Q: The target is a DUF4440 domain-containing protein from Deinococcus aquiradiocola, possibly just one domain of it: MIPTNSAAEQDVRRTVTHLHQAMVDARTDVLEDLLDPGYTLTHLTGEVQPREAWFAAIRSRAFEYHHIREVATAVALEPDVAVVTGRGIVTATIHGMRHPWRLAFVMRFVRTGGRWVAMNAQYSTW

The starting design is a 92-residue minibinder: GLSPAEKIYKVMLKAKKKYPDDLQQAVVEVLKFTRKKGYSKKDIKDFFKKYKDDKDLDKSLKEIFKFILKIYIGLGLLDDDDEELKDFFKNN

Predicted complex (target, then binder):
Amino acid sequence: MIPTNSAAEQDVRRTVTHLHQAMVDARTDVLEDLLDPGYTLTHLTGEVQPREAWFAAIRSRAFEYHHIREVATAVALEPDVAVVTGRGIVTATIHGMRHPWRLAFVMRFVRTGGRWVAMNAQYSTW
Amino acid sequence: GLSPAEKIYKVMLKAKKKYPDDLQQAVVEVLKFTRKKGYSKKDIKDFFKKYKDDKDLDKSLKEIFKFILKIYIGLGLLDDDDEELKDFFKNN
Repeated sequence: MIPTNSAAEQDVRRTVTHLHQAMVDARTDVLEDLLDPGYTLTHLTGEVQPREAWFAAIRSRAFEYHHIREVATAVALEPDVAVVTGRGIVTATIHGMRHPWRLAFVMRFVRTGGRWVAMNAQYSTW
Repeated sequence: GLSPAEKIYKVMLKAKKKYPDDLQQAVVEVLKFTRKKGYSKKDIKDFFKKYKDDKDLDKSLKEIFKFILKIYIGLGLLDDDDEELKDFFKNN
């Protein structure tokens, strides 16, 4: 019997942490490797932002991620699909306004070529 | 009836009263309302232009107002090239 924290689950969790670190570091080149070309981010407003628009916002500093604390995560795992549900405190500057956002997220991943690639993320508040 | 701008303003006042010590929840209340109503970019822009110089905006209401505006601009729901909105940000 495999424990609840399988190697695959730990890989997905590390991918989430890697993704968050790349956001803080403003490394869109790293994010490009972690995110599907068709990745979308649904903001707490309901607005759906395509990957390239999100990258442009990071590069222009319209979005500046300063710190992301992962407060809680849960992983629902299939062989090649994972859904990570979590809560975090995302300290970000949006058009010059810095705030520690309490954000809940659902991230969907597909395993491709031995790697977990994020397909979309949906954000809400907690 | 009330215009979209007037409805948004009333929700902002209620949100500040409901969450006097939680800026995020006050802002989210307004954002959820505008999403639920499906207001256009023009409706949202009209709200900001109508109330940017409102004398009844105390300091905390101005903070909520600015926060909402910057979020809408950051998400591409408003253009940041409007001269009146640019002036508002320069002066606040």

Where do the two meet?

A: The structures and outcomes here are all computed, and none is measured. The site takes in the target's strand and loop residues H43 to E47, F63, I94 to R102, and T125. The binder approaches with helices 2 and 4 and the loop residue D22. Each candidate is compared with the parent sequence, meaning the best design so far.

Q: Binder D22 forms a salt bridge with target R102. What does D22->L do?

A: The modelled interface deteriorates, and the binder has no reliable placement. Leucine cannot pair with arginine's positive charge, so the lost salt bridge is the likely cause.

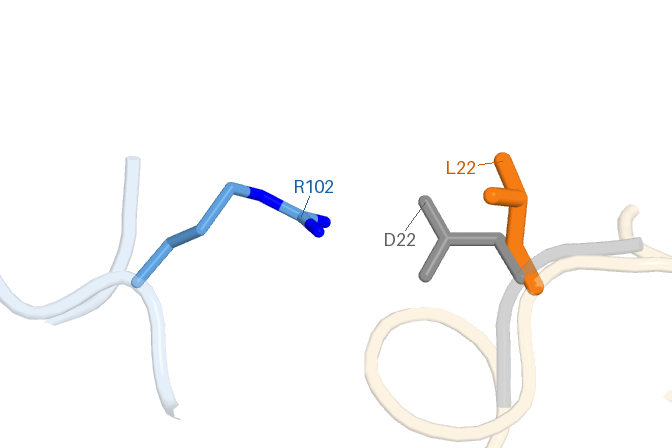
D22->L near target R102, overlaid on the parent's pose, with the old side chain gray, the new one orange and target residues blue. Dashes in these pictures mark polar contacts in a single prediction; the description keeps to bonds found in a majority of the models.

Q: Q24, on helix 2, lies against target W101 and R102 and hydrogen-bonds to the R102 backbone. What about Q24->F?

A: The calculation strongly disfavors it and finds no dependable binding position. Phenylalanine is bulkier and cannot supply that hydrogen bond, which may matter more than any contact a ring could offer.

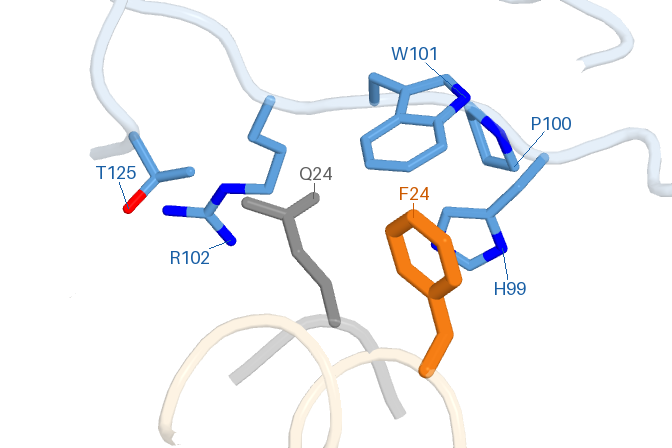
Q24->F beside target W101 and R102.

Q: Take D22->Y, Q24->D and F67->S together. The first two positions engage target R102, while F67, on helix 4, rests against target M97, H99 and W101.

A: This candidate is disfavored, and its placement is uncertain. It removes the charge at 22, shortens the side chain at 24 and strips a hydrophobic ring from 67. Any of these could contribute.

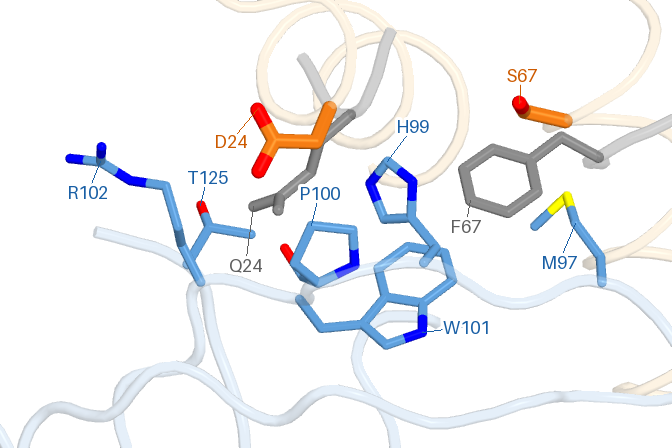
Q24->D and F67->S with target M97, H99, W101 and R102.

Q: The binder's loop residue L77 only grazes target E47. How does L77->N fare?

A: The modelled interface is essentially unchanged. Asparagine makes no lasting contact with the target, and leucine apparently has little to lose here.

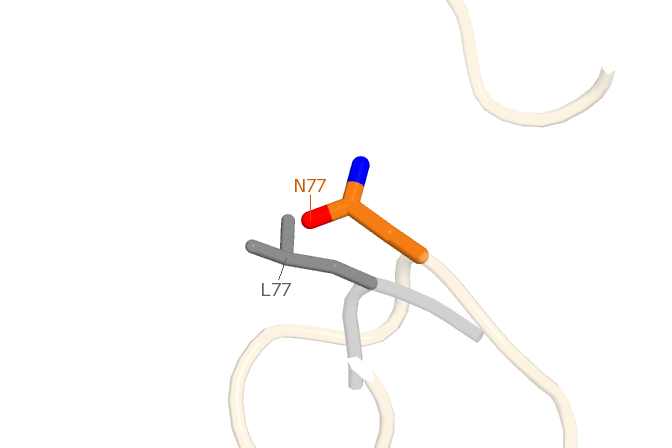
L77->N, with the parent overlaid on the new pose and no target residue near enough to draw.

Q: And L77->E, replacing that same light touch on target E47 with an acid?

A: The calculation has no real preference. Glutamate finds no consistent partner, and binder L75 loses its contact with target F63. Position 77 seems peripheral enough to accept a neutral or acidic side chain.

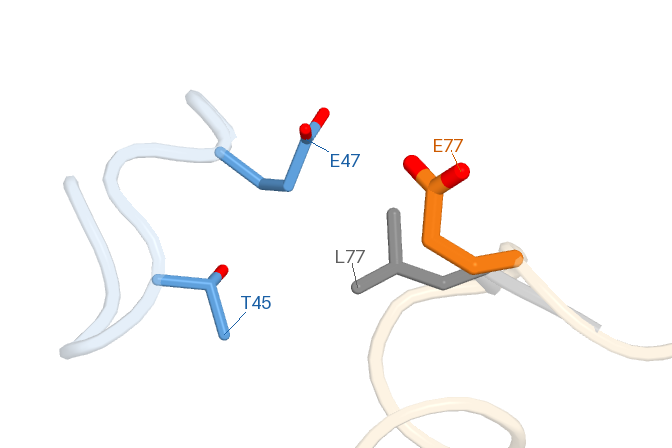
L77->E near target T45 and E47.

Q: What about Q24->K, L31->M and L75->I? Q24 bonds to the target's R102 backbone, L31 on helix 2 meets target T45, and L75 on helix 4 meets target H43, T45 and F63.

A: The modelled interface deteriorates sharply, leaving no trustworthy pose. With three substitutions at once, this candidate alone cannot show which is responsible.

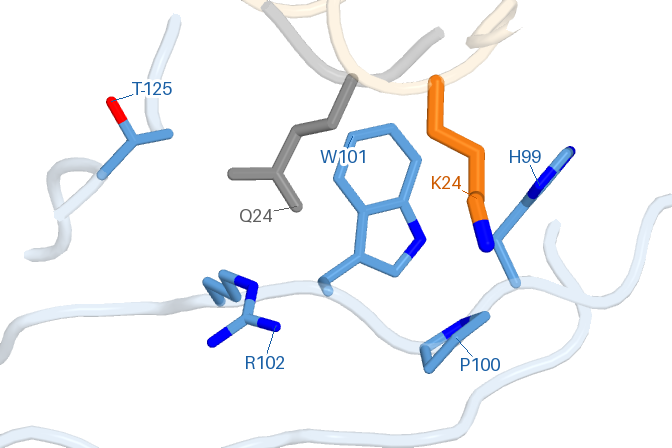
Q24->K, one of this candidate's substitutions, near target W101 and R102.

Q: Then what does Q24->K do by itself, in place of the glutamine against target W101 and R102?

A: It too is heavily disfavored, again without a reliable pose. Lysine alone is therefore enough to account for the previous result. It lacks glutamine's amide, and its positive charge may be unwelcome beside R102.

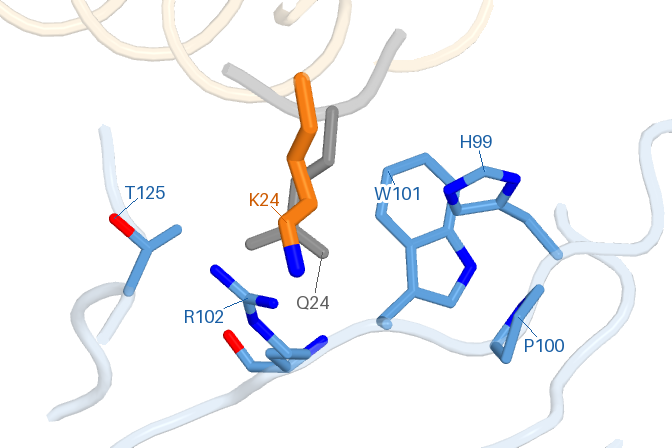
Q24->K on its own, beside target W101 and R102.

Q: R35 on helix 2 touches target G46, and I73 on helix 4 touches target H95. What happens with R35->H and I73->L?

A: The modelled interface improves, and this becomes the parent sequence. H35 lies along target T45, G46 and E47, hydrogen-bonding to the G46 backbone and to E47. L73 keeps the H95 contact. Elsewhere, binder Q24 gains a hydrogen bond to target H99, and binder I71 reaches target M97. A compact polar ring plausibly suits the exposed backbone around G46, but the credit cannot be divided between the substitutions.

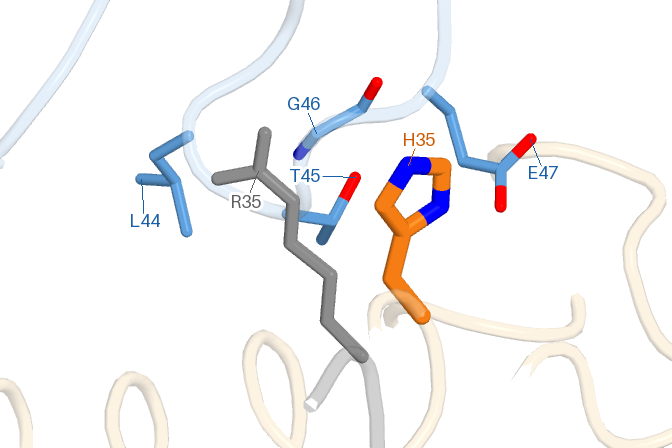
R35->H beside target T45, G46 and E47.

Q: Q24 now bonds to target H99 as well as engaging W101 and R102. How is Q24->P received?

A: The calculation disfavors it by a wide margin, and the binder's position becomes uncertain. Proline has no side-chain amide and can distort a helix. The substitutions here collectively suggest a need for glutamine's particular reach and hydrogen bonding.

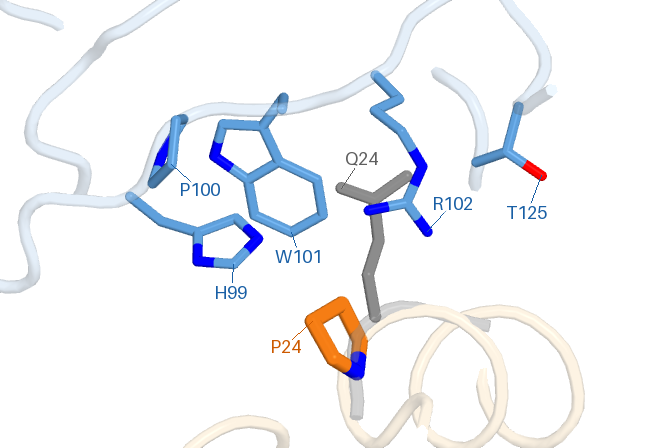
Q24->P overlaid on the parent's pose, near target H99, W101 and R102.

Q: Consider H35->F, F67->W and L73->I. H35 bonds to target G46 and E47, F67 covers target M97, H99 and W101, and L73 meets target H95.

A: The modelled interface deteriorates. F35 touches T45 and E47 but makes no hydrogen bonds, W67 keeps the same neighbors, and I73 has no steady hold on the target. Binder L75 also loses target F63. The missing hydrogen bonds are a reasonable suspect, though no substitution is isolated.

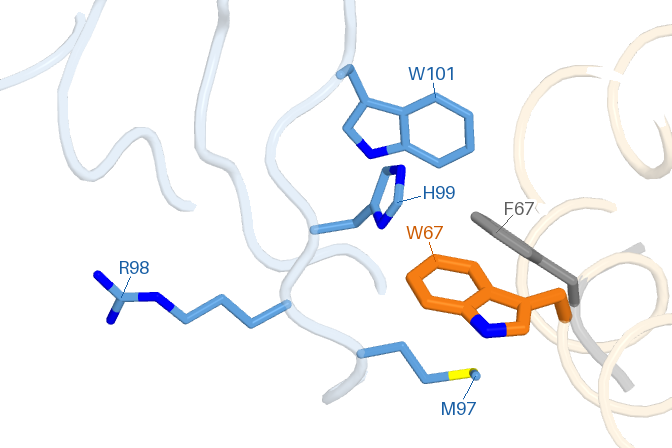
F67->W against target M97, H99 and W101.

Q: What does F67->M do to that patch of target M97, H99 and W101?

A: It is favored by the calculation and joins the parent sequence. Methionine touches the same residues, so the contacts do not explain the gain. Its flexible hydrophobic chain may fit among them more comfortably than a rigid ring.

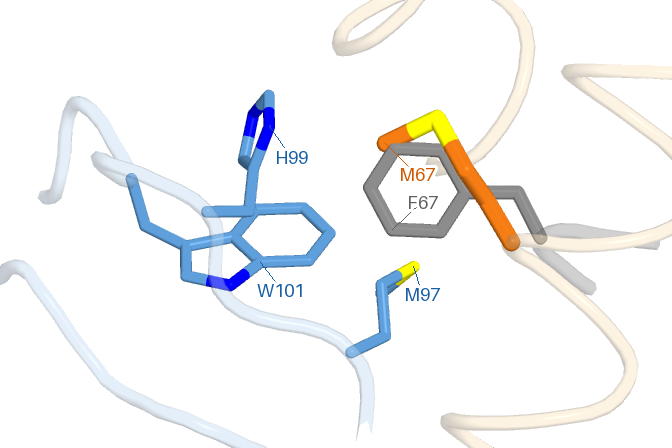
F67->M among target M97, H99 and W101.

Q: How about L23->F, K70->R and G74->A? L23 on helix 2 has no regular target contact. On helix 4, K70 lies against target H95 and M97, while G74 skims target A62, F63, I94 and H95.

A: Together they improve the modelled interface, and all three are carried forward. F23 reaches target H99. R70 hydrogen-bonds to the H95 backbone and lies along H95, G96 and M97. A74 meets target F63. Binder I71 gains target I94, and binder L75 trades target F63 for E47. The larger side chains probably fill spare room, and alanine may steady the helix, but their separate contributions are unknown.

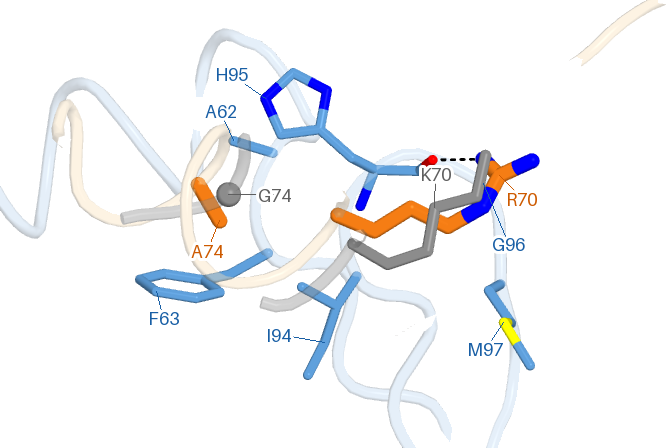
K70->R and G74->A with target F63, I94, H95, G96 and M97.

Q: D22 still forms its salt bridge with target R102. What about D22->E, which keeps the charge?

A: The calculation disfavors it. E22 makes no persistent target contact, presumably because the extra carbon puts the acid out of position. Taken with the leucine result, this suggests that both charge and length matter.

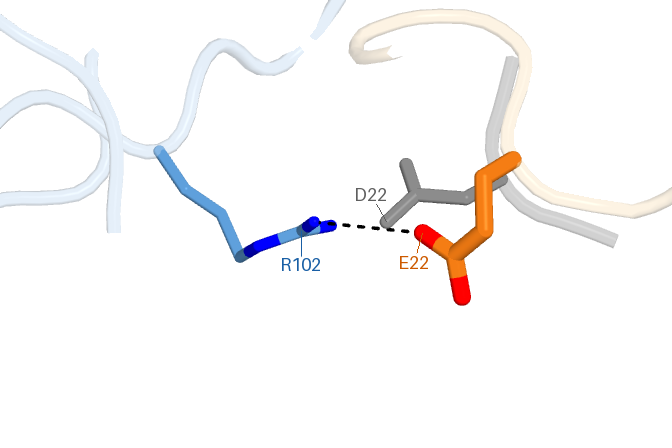
D22->E near target R102.

Q: L31 sits against target T45. How does L31->M fare alone?

A: The modelled interface holds about level, so the parent keeps leucine. M31 retains T45, and binder L75 regains target F63. Either hydrophobic side chain seems adequate for this spot.

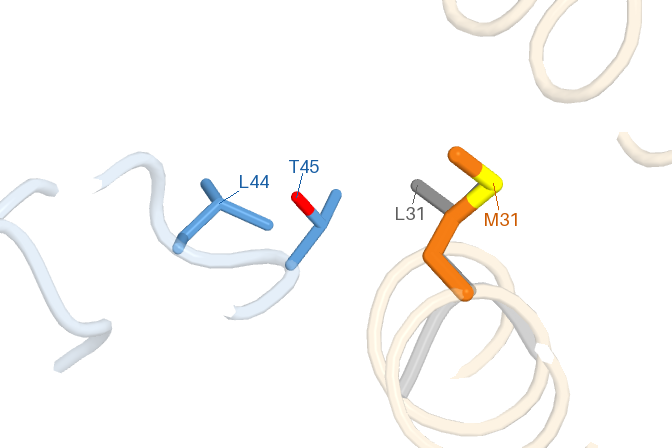
L31->M beside target L44 and T45.

Q: R70 runs along target H95, G96 and M97 and bonds to the H95 backbone. What follows from R70->L?

A: The modelled interface deteriorates greatly. Leucine still touches H95 and M97, but G96 and the hydrogen bond are lost. Binder M67 loses target H99, while binder E63 picks up target M97. This loop probably wants a long side chain able to donate a hydrogen bond, as arginine and the original lysine both can.

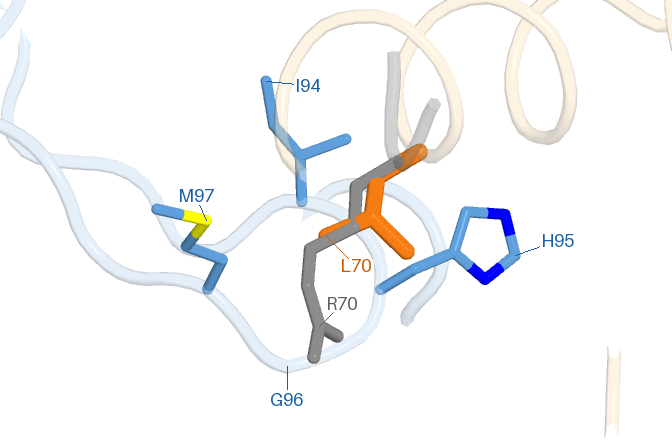
R70->L along target I94, H95, G96 and M97.

Q: And M67->Y, where methionine contacts target M97, H99 and W101?

A: Tyrosine is strongly disfavored by the calculation. It keeps those neighbors and even adds a hydrogen bond to W101, so the contacts alone give no explanation. A rigid ring with a polar tip may fit poorly here, consistent with methionine being preferred to phenylalanine.

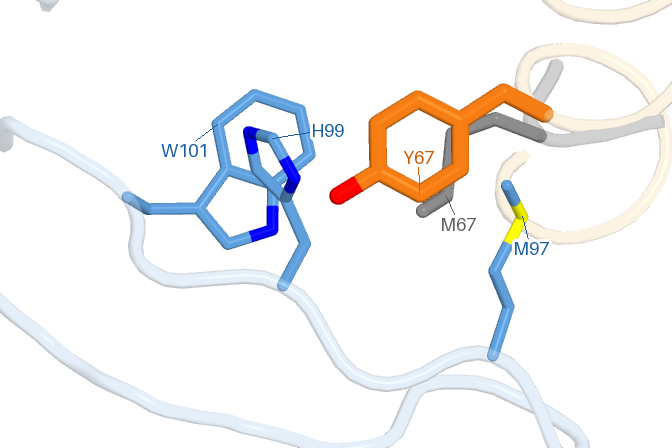
M67->Y among target M97, H99 and W101.

Q: Q25 on helix 2 just brushes target T125. What does Q25->E do?

A: The modelled interface improves, and the substitution is kept. E25 hydrogen-bonds to T125. A carboxylate is a strong hydrogen-bond acceptor, which likely turns a glancing contact into a useful one. The nearby positive charge of target R102 may also help.

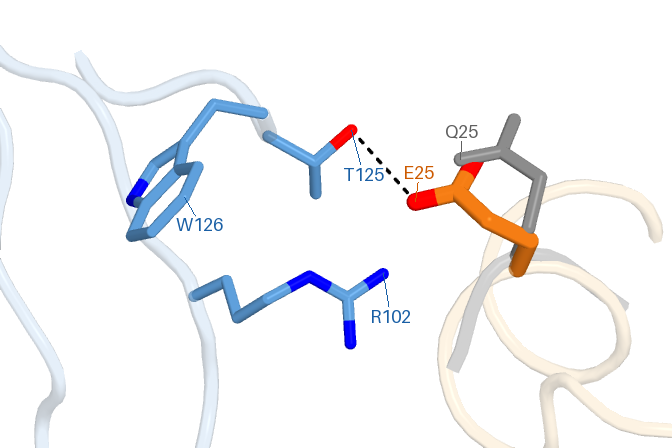
Q25->E near target R102, T125 and W126.

Q: Which design comes out best overall?

A: The one carrying L23->F, Q25->E, R35->H, F67->M, K70->R, I73->L and G74->A. The calculation favors it far above the start and predicts its interface with confidence.

Its sequence is: GLSPAEKIYKVMLKAKKKYPDDFQEAVVEVLKFTHKKGYSKKDIKDFFKKYKDDKDLDKSLKEIFKMILRIYLALGLLDDDDEELKDFFKNN

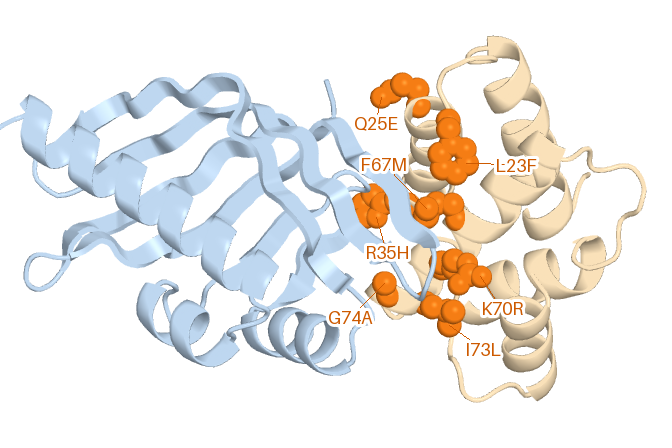
The final complex, with the target pale blue, the binder pale orange and the side chains that differ from the start as orange spheres.

Q: So what does this target want from a binder?

A: The predictions favor well-placed polar groups around a hydrophobic contact surface. The polar positions are aspartate at 22 for the salt bridge to target R102, glutamine at 24 for the R102 backbone, glutamate at 25 for target T125, and a long hydrogen-bond donor such as arginine at 70 for the target's H95 backbone.

Flexible methionine is preferred at 67, against target M97 and W101. Binder V27 and I71 also cover W101, while V28, L31 and L75 meet the target's H43 to T45 stretch. Histidine at 35 by target E47, phenylalanine at 23 by H99, leucine at 73 by H95 and alanine at 74 by F63 belong to favored combinations, though none is assessed alone. Position 31 also accepts methionine, and 77 tolerates polar replacements.

The calculation argues against replacing Q24, lengthening or neutralizing D22, putting leucine at 70, or placing an aromatic ring, especially tyrosine, at 67.